# Mutating a nanobody against a DUF2190 protein

The target is a bacterial DUF2190 domain-containing protein.

Target sequence: MVTESGLKLRTKLESAKTLKATTGTSETLSAGGMTVVGDTLGVVVEDAGTSSDFVLVYEAEKIVVPKATGTGRNLAAGSSVYYDATAQKVTDVATGNAKCGKALEAAGENDDEVLVDLIVLS

Starting nanobody, numbered sequentially along the chain: EVQLQASGGGFVQPGGSLRLSCAASGYSIKFQPMGWFRQAPGKEREFVSAIAAAYDGTTYYADSVKGRFTISRDNSKNTVYLQMNSLRAEDTATYYCAPVRPTYDGGWRPVYDYWGQGTQVTVSS

Structure prediction before any mutation:
């Protein structure tokens, strides 16, 4: 299943793991973006304004996530992906970054998103 | 907005030990690589140590502190520590913590220009 304008999930949402949270007084979130709630990394389901409830997907198969771009930022199909907390995107750069899944398709250095299995080890 | 508070500095004799703390507020540091830097009077700020994000916990050190300093983190307290042993006069500096990101050459650089107050470490007889 693929949703428009944000969250892109190629499997049923009911098989994904989610949690509910509330944005801060100066925080807004866009559907399909990544963020951290408490100690949990995930993907935002729908746009959320300030001080608003939202749903975070923290484990899912076949979910599209934002990807870092730039020279050398390539992901091969089957490779591990890592979370760049500063960019709030996945990257091929392992050094210093938490592993958060596997790329299911290749993504080149100019691709700003990638299909992954999102698995955040606790 | 990220708020970082470094503390634990003081006066110590050569060979002594100190433990620095860096408490973060406003976000979880679990997924953010963190590091320590220092600046002595009249010198440029230099890298001291870094610790990777969760799961890995790999630590990195400047050659001048390897074997003497240990970086660690406690995600439940949202805090990074720097245990400094076998202190030398050359370790005298203001110490700063910051979120960091790797460079291609294996180094570390701070994410932001802002450094805060830091904590003073003075090693003297």
């Amino acid at each position: 299943m693929v949703t428009e304008s944000g969250l892109k999930l190629r499997t049923k949402l009911e098989s994904a793991k989610t949690l509910k949270a509330t944005t801060g007084t100066s925080e807004t979130l866009s559907a399909g973006g990544m963020t951290v709630v408490g100690d949990t990394l995930g993907v935002v389901v729908e746009d959320a304004g300030t001080s608003s409830d939202f749903v975070l997907v923290y484990e899912a198969e076949k979910i599209v996530v934002p990807k870092a771009t730039g020279t050398g930022r390539n992901l091969a199909a089957g490779s591990s992906v890592y979370y760049d907390a500063t960019a709030q995107k996945v990257t091929d750069v392992a050094t210093g970054n938490a592993k958060c899944g596997k790329a299911l398709e290749a993504a080149g250095e100019n691709d700003d998103e990638v299909l992954v299995d999102l698995i955040v080890l606790s | 907005e990220v708020q970082l508070q470094a503390s634990g500095g003081g006066f110590v004799q050569p060979g002594g030990s100190l433990r620095l703390s860096c408490a973060a507020s406003g976000y979880s540091i679990k997924f953010q690589p963190m590091g320590w830097f220092r600046q002595a009077p009249g010198k440029e700020r230099e890298f001291v140590s870094a610790i990777a994000a969760a799961y890995d916990g790999t630590t990195y050190y400047a050659d001048s502190v390897k074997g003497r300093f240990t970086i660690s983190r406690d995600n439940s307290k949202n805090t990074v520590y720097l245990q400094m042993n076998s202190l030398r006069a050359e370790d005298t500096a203001t110490y700063y913590c910051a979120p960091v990101r790797p460079t291609y050459d294996g180094g570390w650089r701070p994410v932001y220009d802002y450094w805060g107050q830091g904590t003073q470490v003075t090693v003297s007889s």

All structures and outcomes here reflect a model's predictions, not laboratory measurements.

## Mutant 1

The binder received S28R, F31K and P33T in CDR1, and Y104I in CDR3. S28 had grazed target V36 and G38, F31 had nestled against target V36, L41, Y83 and A98, and P33 had rested on target G96. Y104 had no lasting contact.

Predicted binding was much weaker, and the starting design remained the running best. The mutant could not be placed reliably. A charged lysine in a hydrophobic patch is a plausible cause, though the mutations cannot be separated.

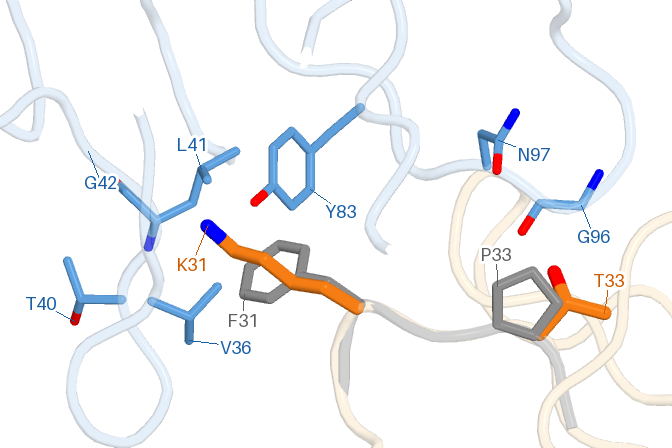
F31K and P33T overlaid on the earlier pose near target V36, L41, Y83 and G96, with old side chains gray, new ones orange and target residues blue. In every panel, a dashed line is a polar contact in that particular model; some don't hold up in repeat predictions, and the text doesn't count them.

## Mutant 2

Q32Y replaced a CDR1 glutamine that lay against target A85.

The calculation strongly disfavored it, leaving the binding position uncertain. A rigid aromatic ring may be too bulky beside this target loop.

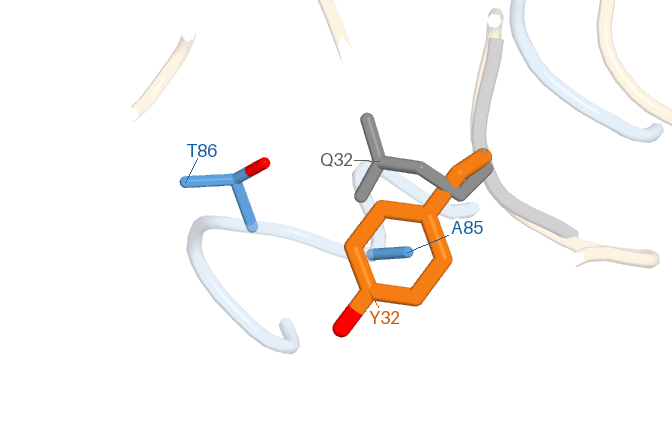
Q32Y beside target A85 and T86.

## Mutant 3

This mutant combined S28G, Q32M, Y55E and V111L. S28 had skimmed target V36 and G38, and Q32 had touched target A85. In CDR2, Y55 had covered target A98, L121 and S122, while V111 in CDR3 had met target T86.

It was expected to be a far weaker binder, and no dependable complex emerged. Trading a ring for a charge beside target L121 may have contributed.

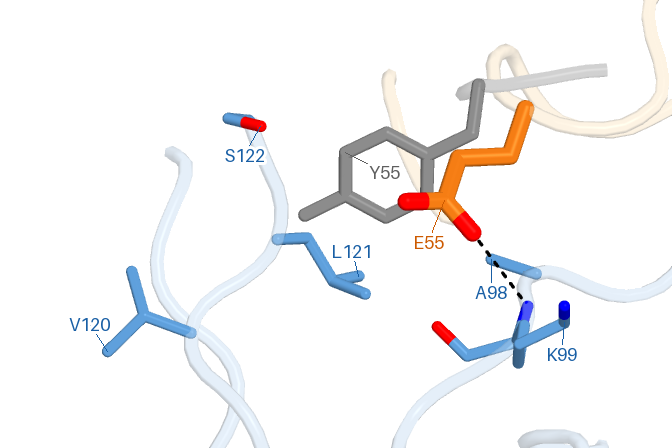
Y55E near target A98, L121 and S122.

## Mutant 4

R101P removed a CDR3 arginine that formed a salt bridge with target D84 and leaned on target T86.

Predicted affinity decreased, and the binder's placement became unclear. Proline cannot pair with aspartate and also restricts the backbone, so either effect could be responsible.

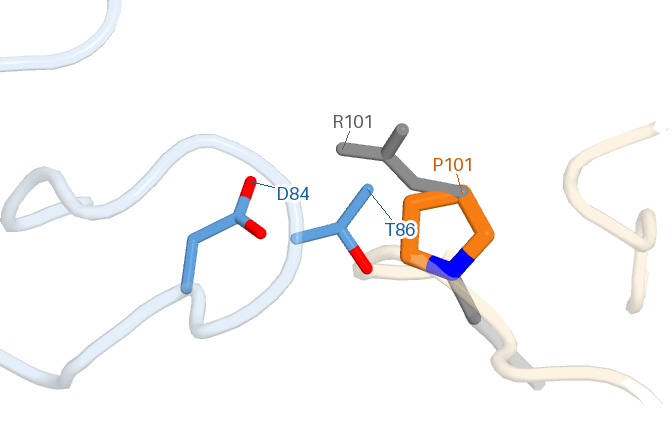
R101P with target D84 and T86.

## Mutant 5

The mutations were A54W, Y55E, Y104D and V111Q. A54 had brushed target A98, Y55 had contacted target A98, L121 and S122, and V111 had touched target T86. Y104 had no regular partner.

Predicted binding was reduced, with no trustworthy arrangement to inspect. As in mutant 3, glutamate may have suited the nonpolar contacts of position 55 poorly, but it was never tested alone.

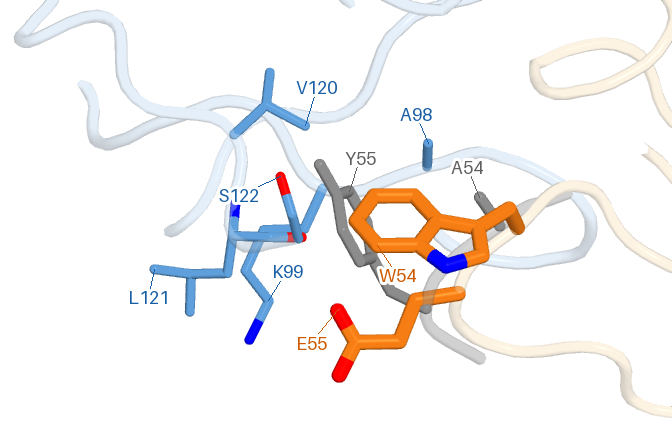
Y55E and A54W near target A98, L121 and S122.

## Mutant 6

S28N, F31L, Y55F and R101Q came together. S28 had lightly touched target V36 and G38, and F31 had occupied the hydrophobic patch around target L41 and Y83. Y55 had lain along target A98, L121 and S122, and R101 had paired with target D84.

The calculation heavily disfavored this mutant and could not settle its position. Shrinking residue 31 while removing the salt bridge may have undermined separate anchors at once.

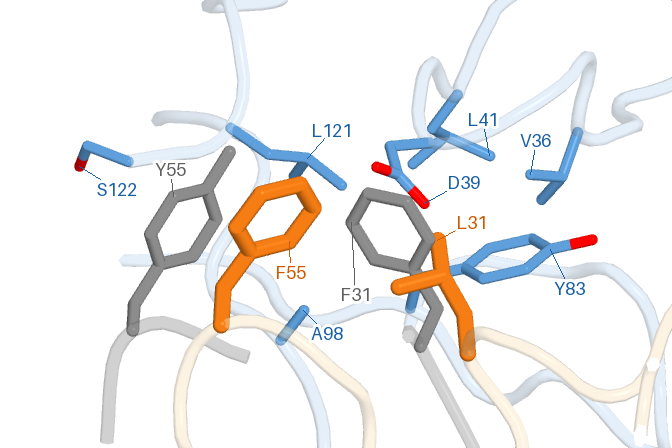
F31L and Y55F among target V36, L41, Y83, A98 and L121.

## Mutant 7

Y104E changed a CDR3 tyrosine that made no persistent contact with the target.

Predicted binding was stronger, and this mutant became the running best. E104 found no stable partner either, so direct contacts do not explain the gain.

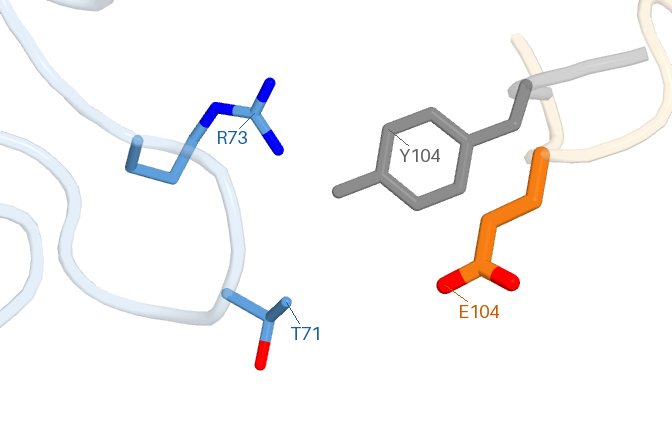
Y104E with target T71 and R73.

## Mutant 8

K30E, F31L, D56Y and V111Y were added to the Y104E design. K30 had lain against target D39 and hydrogen-bonded to its backbone, and F31 had filled the patch around target L41 and Y83. D56 had grazed target G96, and V111 had met target T86.

Predicted affinity fell sharply, and no reliable binding mode was found. Glutamate could repel target D39, and leucine offers less surface than phenylalanine, but neither effect was isolated.

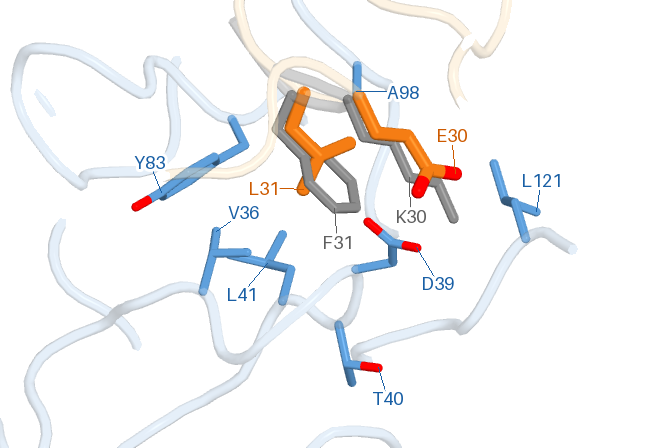
F31L and K30E overlaid on the earlier pose near target V36, D39, L41 and Y83.

## Mutant 9

S28I accompanied A53P. S28 had skimmed target G38 and D39. A53, in CDR2, had made a backbone-to-backbone hydrogen bond with target G96 and touched target N97 and A98.

This mutant was expected to be a much weaker binder, and its placement was doubtful. Proline lacks an amide hydrogen and constrains the chain, which could disrupt that backbone pairing, although S28I may share the blame.

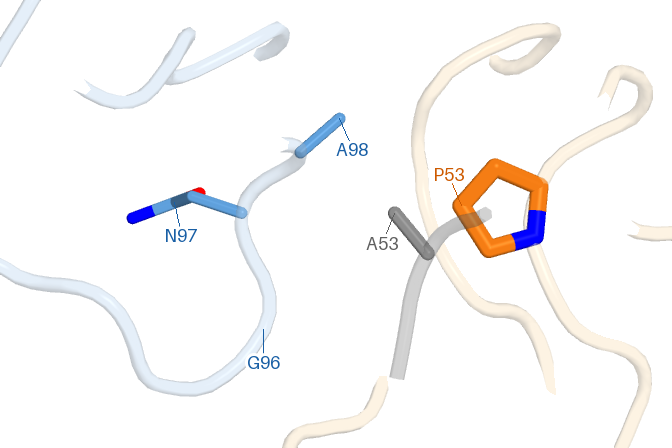
A53P beside target G96, N97 and A98.

## Mutant 10

Y55F removed the hydroxyl from a tyrosine that, in the running best, contacted target A98 and L121 and hydrogen-bonded to the L121 backbone.

Predicted binding was essentially unchanged, so the mutation was not kept. F55 lay against target L121 and S122, and binder F31 gained contact with target V120. The hydrogen bond appeared dispensable, or was offset by the new packing.

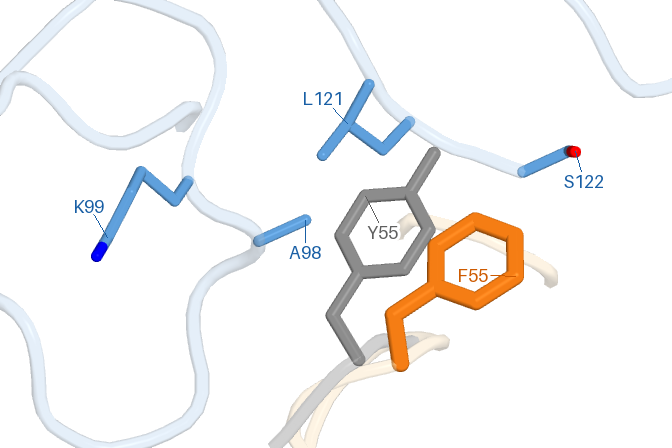
Y55F near target A98, L121 and S122.

## Mutant 11

D56S was paired with V111H. D56 had only brushed target G96, while V111 had rested against target T86.

Predicted binding was greatly reduced, with no convincing fit. Histidine may be too large or polar for the valine's place, though a role for D56 in shaping CDR2 is also possible.

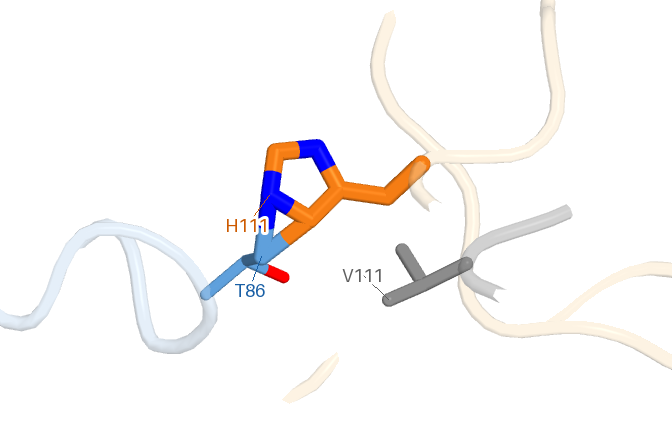
V111H beside target T86.

## Mutant 12

Q32T and A52R altered residues that touched target A85 and G96, respectively.

The pair was strongly disfavored by the calculation, which left the complex unresolved. Glycine lets a partner approach the backbone closely, so a long arginine may have had no room opposite target G96. The contribution of Q32T is unknown.

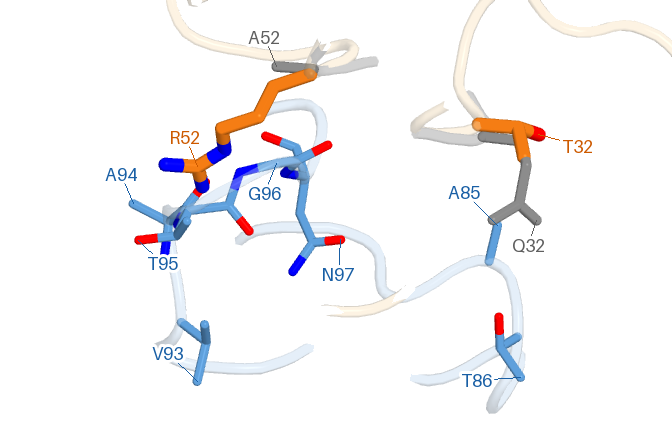
A52R and Q32T overlaid on the earlier pose near target A85, T86, T95 and G96.

## Mutant 13

A53L and Y55I both changed CDR2. A53 had paired with the backbone of target G96 and touched target N97 and A98. Y55 had contacted target A98 and L121, with a hydrogen bond to the latter's backbone.

Predicted affinity decreased steeply, and the binder had no well-defined position. Both replacements are hydrophobic, so shape may have mattered: leucine could crowd the backbone pairing, and isoleucine lacks a flat ring.

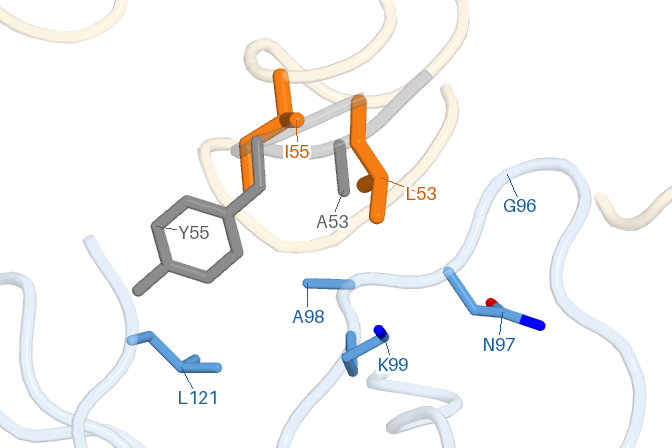
Y55I and A53L near target G96, N97, A98 and L121.

## Mutant 14

G57D in CDR2 joined P102A, R109G and P110A in CDR3. Only P102 had touched the target with any consistency, lightly at T95.

Predicted binding improved, making this the running best, with Y104E retained. A102 sat more firmly against target T95, while the other new residues made no lasting contact. Removing prolines may have let CDR3 settle closer, but no single mutation can be credited.

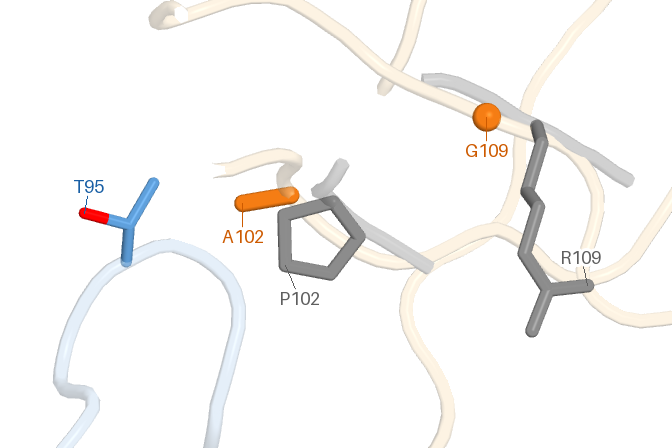
P102A and R109G, with target T95.

## Mutant 15

K30N was combined with R101Q. K30 had touched target D39 and hydrogen-bonded to its backbone, and R101 had formed the salt bridge to target D84 while contacting target T86.

Predicted binding was weaker. N30 still hydrogen-bonded to target D39, and binder Q32 gained a hydrogen bond to target T86, but Q101 lost steady contact with the target. The missing salt bridge is the likelier cause, consistent with R101P.

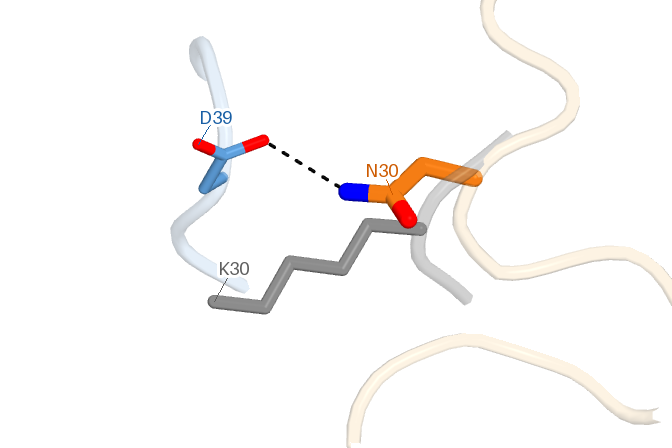
K30N beside target D39.

## Mutant 16

A52S added a hydroxyl to the alanine resting on target G96.

Predicted affinity stayed about level, and the running best kept its alanine. S52 preserved the contact with target G96, suggesting that another small side chain fits without adding anything useful.

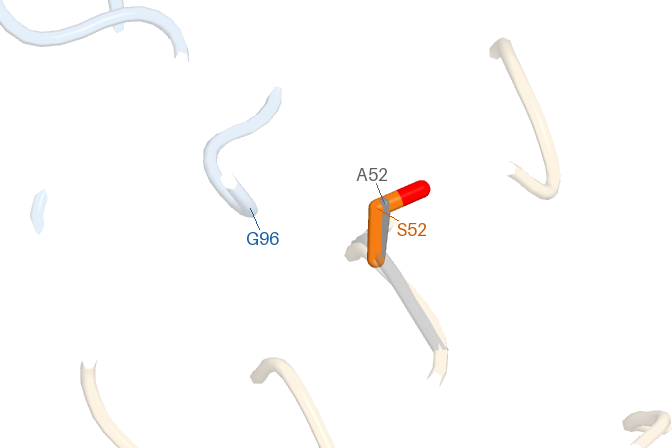
A52S beside target G96.

## Mutant 17

K30T was combined with Y55F. K30 had contacted target D39, Y55 had contacted target A98 and L121, and they had hydrogen-bonded to the backbones of D39 and L121, respectively.

This mutant was expected to be a stronger binder and became the running best. T30 touched and hydrogen-bonded to target D39, while F55 lay against target V120 and S122. Binder F31 also reached target V120, and framework Y60 met target T95. Because Y55F alone had been neutral, the compact threonine may have driven the gain, but that comparison used an earlier background.

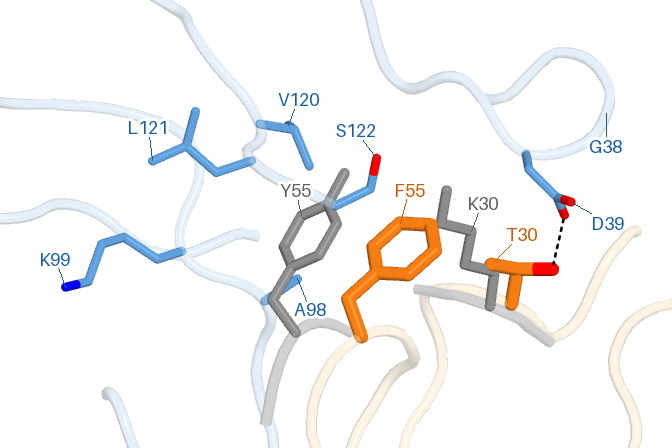
Y55F and K30T near target D39, V120, L121 and S122.

## Mutant 18

A52Y put an aromatic ring in place of the alanine that touched target G96.

Predicted binding was far weaker, and the mutation was discarded. Y52 contacted target T95 and G96, but binder Y60 lost its contact with T95. The ring probably crowded a tight space, in keeping with the results for serine and arginine.

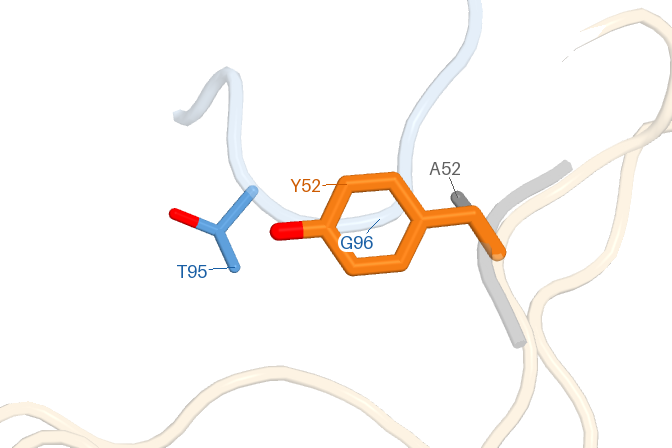
A52Y beside target T95 and G96.

## The overall best design

Mutant 17 was the best overall, carrying K30T, Y55F, G57D, P102A, Y104E, R109G and P110A. Its interface was confidently modelled, and its predicted binding was much stronger than that of the starting design.

Final sequence: EVQLQASGGGFVQPGGSLRLSCAASGYSITFQPMGWFRQAPGKEREFVSAIAAAFDDTTYYADSVKGRFTISRDNSKNTVYLQMNSLRAEDTATYYCAPVRATEDGGWGAVYDYWGQGTQVTVSS

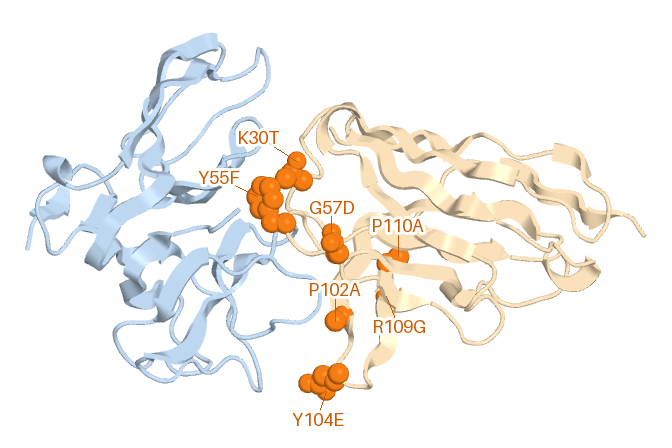
The final complex, with the target pale blue, the binder pale orange and side chains that differ from the start as orange spheres.

## What this target wants from a binder

The predictions favored an aromatic anchor at binder position 31, where phenylalanine covered the patch including target V36, L41, Y83, A98 and V120, although it was never replaced alone. They also favored arginine at binder 101 to pair with target D84, and a hydrogen-bonding residue such as threonine at binder 30 for target D39.

Opposite target G96, the calculation preferred small side chains: alanine or serine at binder 52, and alanine at 53 with its backbone free to hydrogen-bond. Either tyrosine or phenylalanine suited binder 55, against the target's C-terminal residues. Binder Q32 and V111 held the target's A85–T86 loop, while Y60, A102 and W108 gathered around target T95.

The clearest things to avoid, according to the predictions, were tyrosine at binder 32 or 52 and loss of R101. Charges at 31 or 55, proline or leucine at 53, and larger residues at 111 were disfavored only in combinations, so those warnings are less certain. Positions without direct contacts also deserve attention, since Y104E improved predicted binding on its own.